Student: What are we starting from, and how does it sit?

The target, a PHLOEM PROTEIN 2-LIKE A9-like protein from lamiids: MTSKNPHHEGKEKEFDKNGKKITIPPEDLNIIWGRDNRYWKIQPGQAELLQVCWLEVTGSVRGIDPTKSHRVSFNVSFTPDAFGWGVSPLYVMLKAGKAGKVKWEKVKIDTEKTKITGDSYPVENNSNDNPKLYFGLYEVWTGKWKGGLKIHNVIVEEV

The starting design, a 64-residue minibinder: SPNGIKFVKRRLELKLSMLENDEDGEVDVDFIARDLKKILKQFGDDPEVREIAKKIREELKKYQ

Co-folded model of the target and the binder:
């Protein structure tokens, strides 16, 4: 009996002591429906969206300086038969720490785009130990099918 | 379960965040309301799910 969870669970990442940049392989992201190969094909270095109505890809990074903005960049490509893009908004979500304000950054998408980027709000450090950046890529509000997106990695960097 | 309650609570918080931050009026409130009903049918006995759903319903009232 295999897993009953249809979602792909990733791994939380951590900046090293002096690091201000980390590259996250796509298999380390949380991907809703990602364990169901009707919807996603996930392998080292590539997460391919075959089709979904609910696109949600998330992750987190520990050890950030929450008083700084952090840039999250999804490095992507589209297959020749990509579909469902361009009529509904795509968003990058960013939140620094539990108390940080959620930022929803709308992304105009076309199938030539190779990078999807958002910058977090800096927040006052309010005593959480090991503050985290939470981030995500979302298209979850129309219920319409979309597919043909490939995610190659995510870069998180202090800016 | 395929959607486990942890992920359901996360999806509910997402719906609430989108409704609270919908400055451009682009959120599809009908889809959100339908998806909320599906979640409540399966997980409506959980107190935290009910509490988040109450907040979402209050936000949905603003779209009349």
């Amino acid at each position: 009996m295999t897993s009953k969870n249809p979602h792909h669970e990733g791994k939380e990442k951590e900046f090293d002591k002096n690091g201000k940049k980390i590259t996250i392989p796509p298999e380390d992201l949380n991907i809703i429906w990602g364990r169901d190969n009707r919807y996603w094909k996930i392998q080292p270095g590539q997460a391919e969206l075959l089709q979904v109505c609910w696109l949600e890809v998330t992750g987190s990074v520990r050890g950030i300086d929450p008083t700084k903005s952090h840039r999250v960049s999804f490095n992507v490509s589209f297959t020749p038969d990509a579909f469902g893009w361009g009529v509904s908004p795509l968003y990058v979500m960013l939140k620094a720490g539990k108390a940080g304000k959620v930022k929803w950054e709308k992304v105009k998408i076309d199938t030539e785009k190779t990078k999807i980027t958002g910058d977090s709000y800096p927040v006052e450090n309010n005593s959480n130990d090991n503050p985290k950046l939470y981030f995500g890529l979302y298209e979850v509000w129309t219920g319409k099918w979309k597919g043909g997106l490939k995610i190659h990695n995510v870069i998180v960097e202090e800016v | 379960s395929p959607n486990g309650i942890k992920f359901v609570k996360r999806r509910l918080e997402l719906k609430l965040s989108m409704l609270e931050n919908d400055e451009d009026g682009e959120v599809d409130v009908d889809f959100i309301a339908r998806d909320l009903k599906k979640i409540l049918k399966q997980f409506g006995d959980d107190p935290e799910v009910r509490e988040i759903a109450k907040k979402i319903r209050e936000e949905l009232k603003k779209y009349q």

Tutor: Every structure and outcome here comes from computational prediction, and nothing about binding is measured. The binder's first helix lays F7, R11, L14 and M18 across a largely aromatic target surface that includes W54, W104, Y138 and W141. Binder R10 forms a salt bridge with target E56, the following loop reaches target K106, and F31 on the second helix rests near target W141.

Student: What does R10Q+R11E do?

Tutor: It is predicted to be neutral, so the start remains the working design. Q10 gives up the salt bridge to target E56, while E11 gains hydrogen bonds to target T142. The pose shifts, and gains may offset losses.

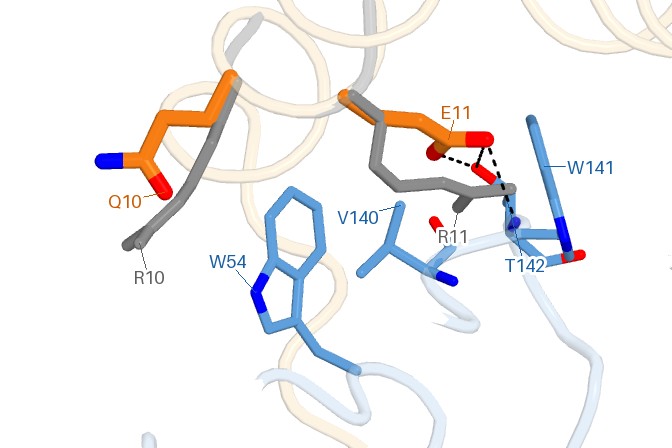
R10Q+R11E beside target W54, V140, W141 and T142, with the old binder laid onto the new pose, old side chains gray, new ones orange and target residues blue. Dashes in these pictures mark polar contacts in a single prediction; the discussion ignores those that don't recur across predictions.

Student: And K15S?

Tutor: That swap is predicted to be strongly beneficial and enters the working design. On the first helix, K15 only grazes target W54, whereas S15 hydrogen-bonds to target W141. The pose shifts, bringing binder F7 onto target W33 and binder R11 onto target W141. A small polar side chain may let the helix settle better.

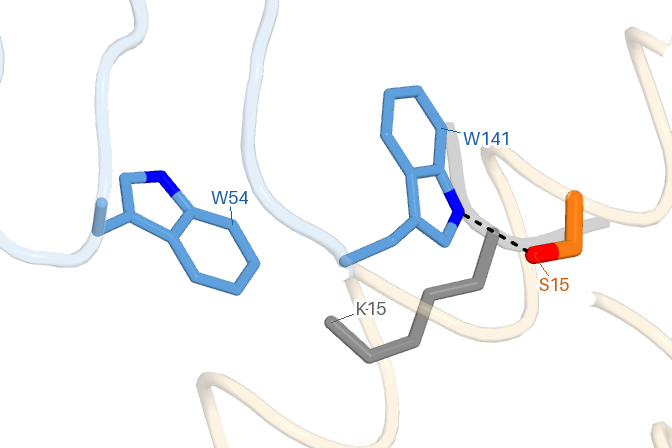
K15S with target W54 and W141.

Student: What about R11D+D35A?

Tutor: The prediction is strongly deleterious. R11 lies along target W54, V140 and W141, but the short D11 reaches only W54. A35, on the second helix, loses a marginal contact with target W141. Lost coverage at 11 is plausible as a cause, though the swaps are not separated.

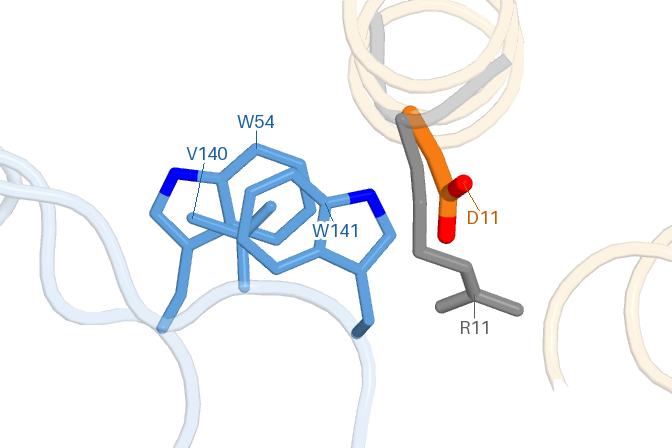
R11D with target W54, V140 and W141.

Student: How does M18A fare?

Tutor: It is predicted to be strongly deleterious. Methionine fits among target Y91, W104 and W141, while alanine touches only W104. The smaller side chain probably leaves this aromatic pocket underfilled.

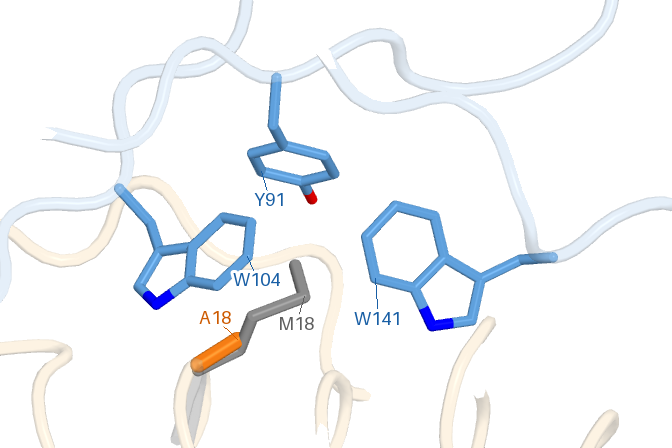
M18A with target Y91, W104 and W141.

Student: What happens with E23R+D24E in the loop?

Tutor: The pair comes out neutral in the prediction and is not kept. R23 replaces a salt bridge to target K101 with a close approach of like charges, but hydrogen-bonds to the backbone of target V102. E24 adds a hydrogen bond to target Y121, so the new bonds may compensate.

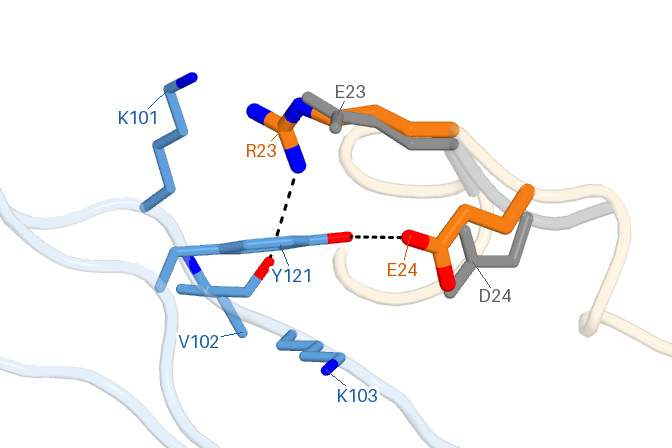
E23R+D24E with target K101, V102, K103 and Y121.

Student: And R11K+E26Q?

Tutor: This candidate is predicted to be beneficial and becomes the working design. K11 covers the same target residues as arginine. In the loop, Q26 retains a hydrogen bond with target K106 and now rests against target E105. Removing a negative charge beside that glutamate could help, but neither swap is isolated here.

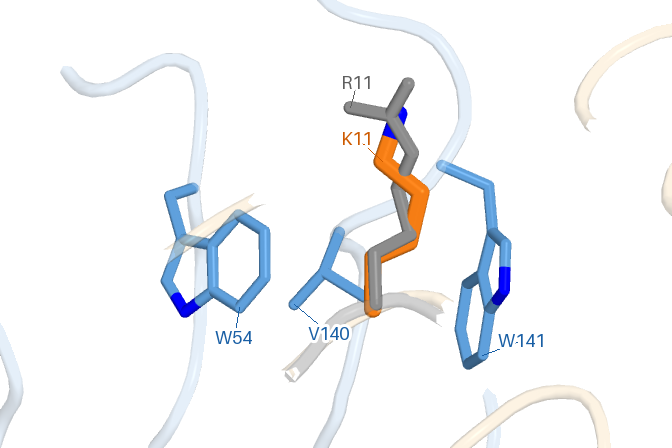
R11K with target W54, V140 and W141.

Student: What does E58K change?

Tutor: It is predicted to be neutral, and the working design stands. Neither residue at this third-helix position makes lasting contact with the target.

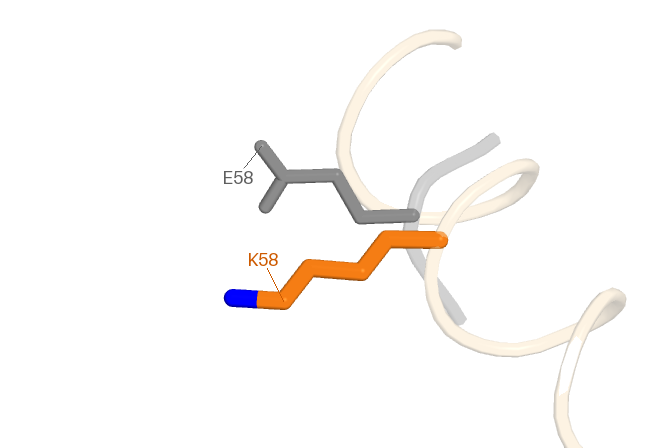
E58K, with no target residue near enough to draw.

Student: How about R10L+E23A?

Tutor: Together they are predicted to be strongly deleterious. L10 still touches target W54 but cannot pair with target E56, and A23 cannot pair with target K101. Earlier candidates tolerate losing either salt bridge while gaining hydrogen bonds; these nonpolar side chains offer no such replacement.

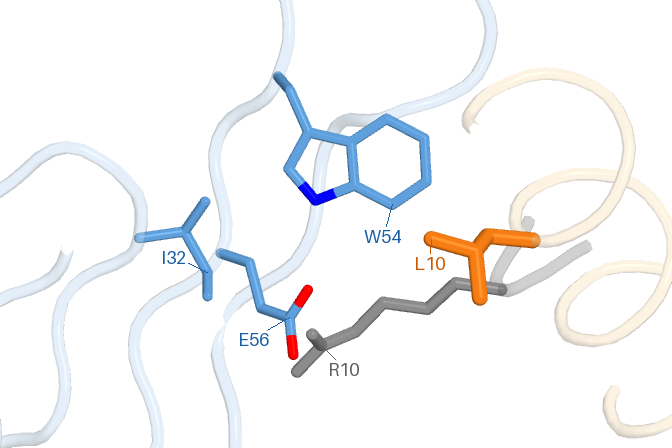
R10L with target I32, W54 and E56.

Student: And N21D+Q26K?

Tutor: The predicted effect is deleterious. In the loop, D21 touches target V102 just as asparagine does. K26, however, loses the contact with target E105 and the hydrogen bond to the backbone of target K106. That may explain the decline, although the new charge at 21 could contribute.

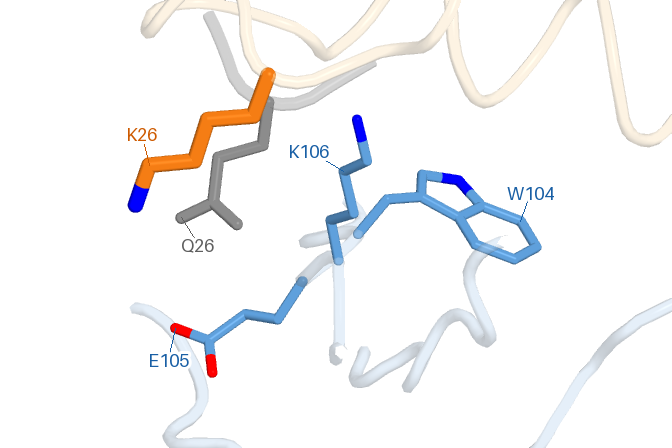
Q26K with target W104, E105 and K106.

Student: What comes of F7V+E23K?

Tutor: A strongly deleterious effect is predicted. The ring of F7 spans target I32, W33 and W54, while valine reaches only W54. K23 also puts a positive charge beside target K101 in place of the salt bridge. Either change could be costly.

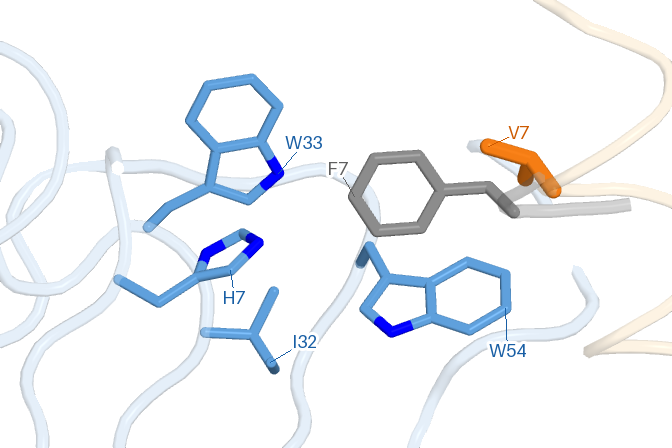
F7V with target H7, I32, W33 and W54.

Student: What about R10Y+M18F?

Tutor: This pair is predicted to be strongly deleterious. Y10 trades the salt bridge with target E56 for a hydrogen bond, and F18 has the same neighbors as methionine. Elsewhere, binder F7 loses target I32 and W33, suggesting that the rings disturb how the helix sits.

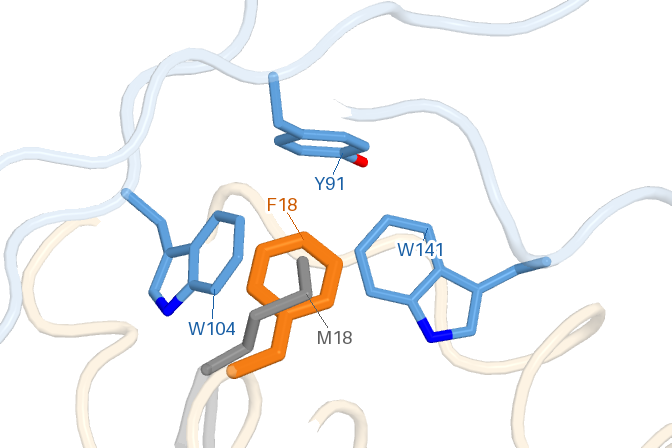
M18F with target Y91, W104 and W141.

Student: And K11R+M18F?

Tutor: Again the prediction is strongly deleterious. R11 lacks lysine's contact with target V140, and binder D28 loses a backbone hydrogen bond to target Y91. F18 still touches the whole pocket. A rigid ring may fit there less well than flexible methionine, but both candidates containing it carry another swap.

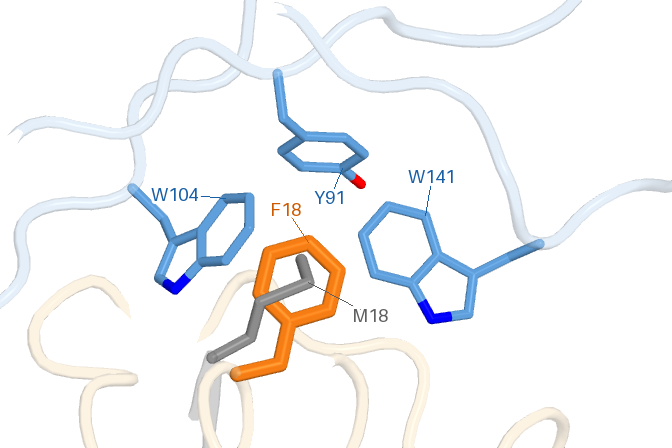
M18F among target Y91, W104 and W141.

Student: How does S17L+V27A do?

Tutor: It is predicted to be beneficial, and the working design takes both swaps. On the first helix, S17 hydrogen-bonds to target W104, whereas L17 lies against both W104 and target V102, a nonpolar patch suited to leucine. In the loop, A27 only brushes target Y91, as valine does, but the backbone hydrogen bond to Y91 passes from binder D28 to Q26. Either swap could contribute.

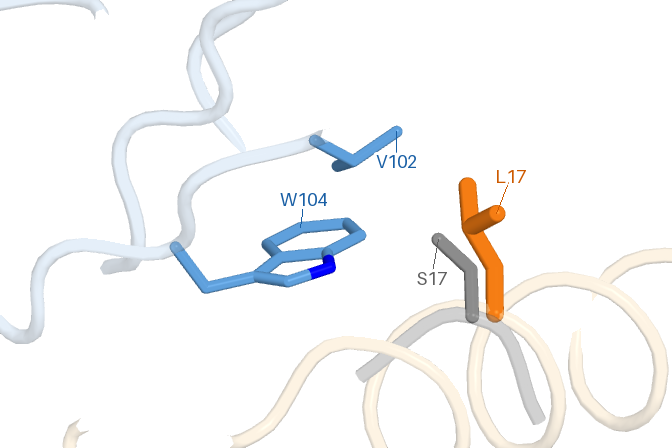
S17L with target V102 and W104.

Student: What about A27V+D30E?

Tutor: The pair is predicted to be strongly deleterious. V27 remains marginal against target Y91, and position 30 stays clear of the target, so their own contacts do not explain it. The hydrogen bond to Y91 returns from binder Q26 to D28, hinting that the loop's arrangement matters.

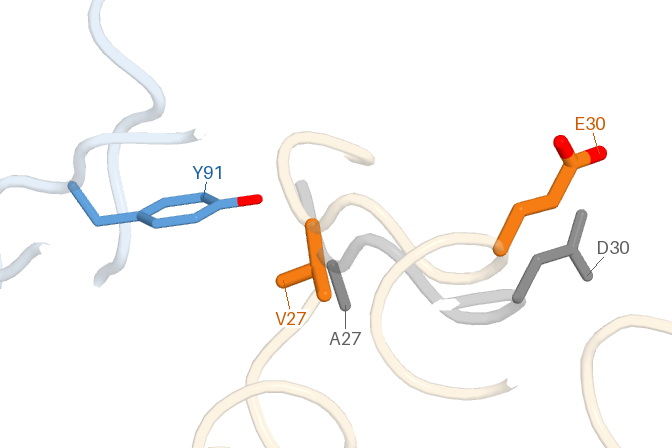
A27V+D30E with target Y91.

Student: And K11R alone?

Tutor: It is predicted to be deleterious. Arginine keeps lysine's contacts with target W54 and W141 and even adds target V140. The contacts do not explain the preference for lysine.

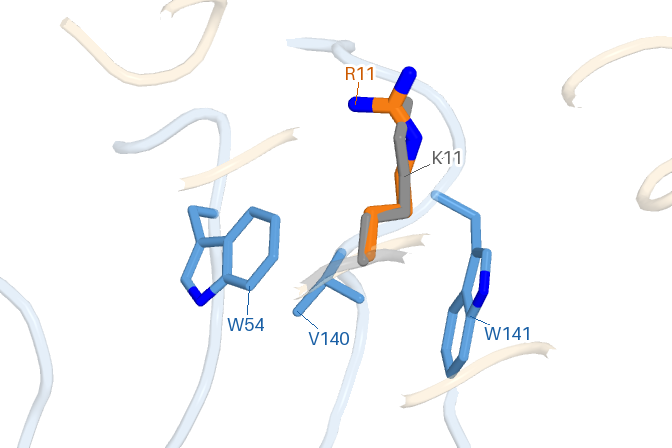
K11R with target W54, V140 and W141.

Student: What does E23D do?

Tutor: The swap is predicted to be neutral and is not kept. The shorter acid still forms the salt bridge with target K101.

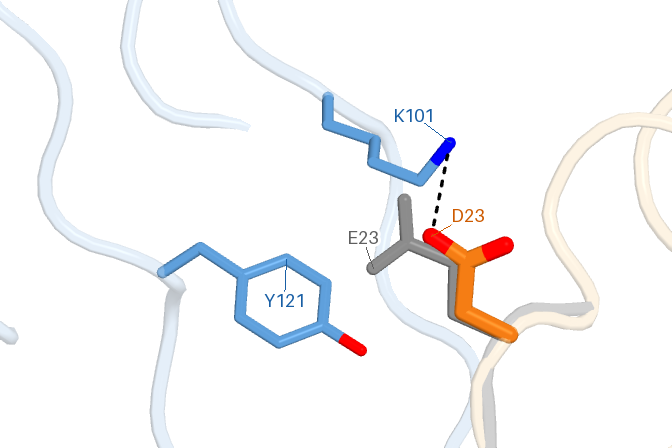
E23D with target K101 and Y121.

Student: Which design is best overall?

Tutor: The one carrying K15S, R11K+E26Q and S17L+V27A. It is predicted to be far better than the start, with a confidently modelled interface.

Its sequence: SPNGIKFVKRKLELSLLMLENDEDGQADVDFIARDLKKILKQFGDDPEVREIAKKIREELKKYQ

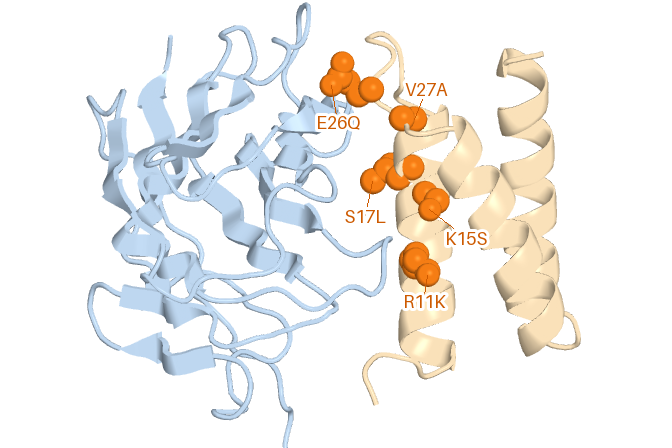
The final complex, with the target pale blue, the binder pale orange and side chains differing from the start as orange spheres.

Student: So what does this target want from a binder?

Tutor: The predictions favor a helix fitted closely to its aromatic surface. The single swaps give the clearest evidence: small, polar serine at binder position 15 beside target W141, methionine at 18 among target Y91, W104 and W141, and lysine over arginine at 11. Paired swaps suggest an aromatic ring at 7 against target I32, W33 and W54, leucine at 17 against target V102 and W104, and glutamine at 26 with alanine at 27 in the loop. Binder L14 and F31 also pack at the interface but are never varied.

The predictions also favor keeping binder R10 opposite target E56 and an acid at 23 opposite target K101, unless other polar contacts replace those salt bridges. They argue against alanine at 18 and, less certainly, against phenylalanine there, short side chains at 7 or 11, and lysine at 26.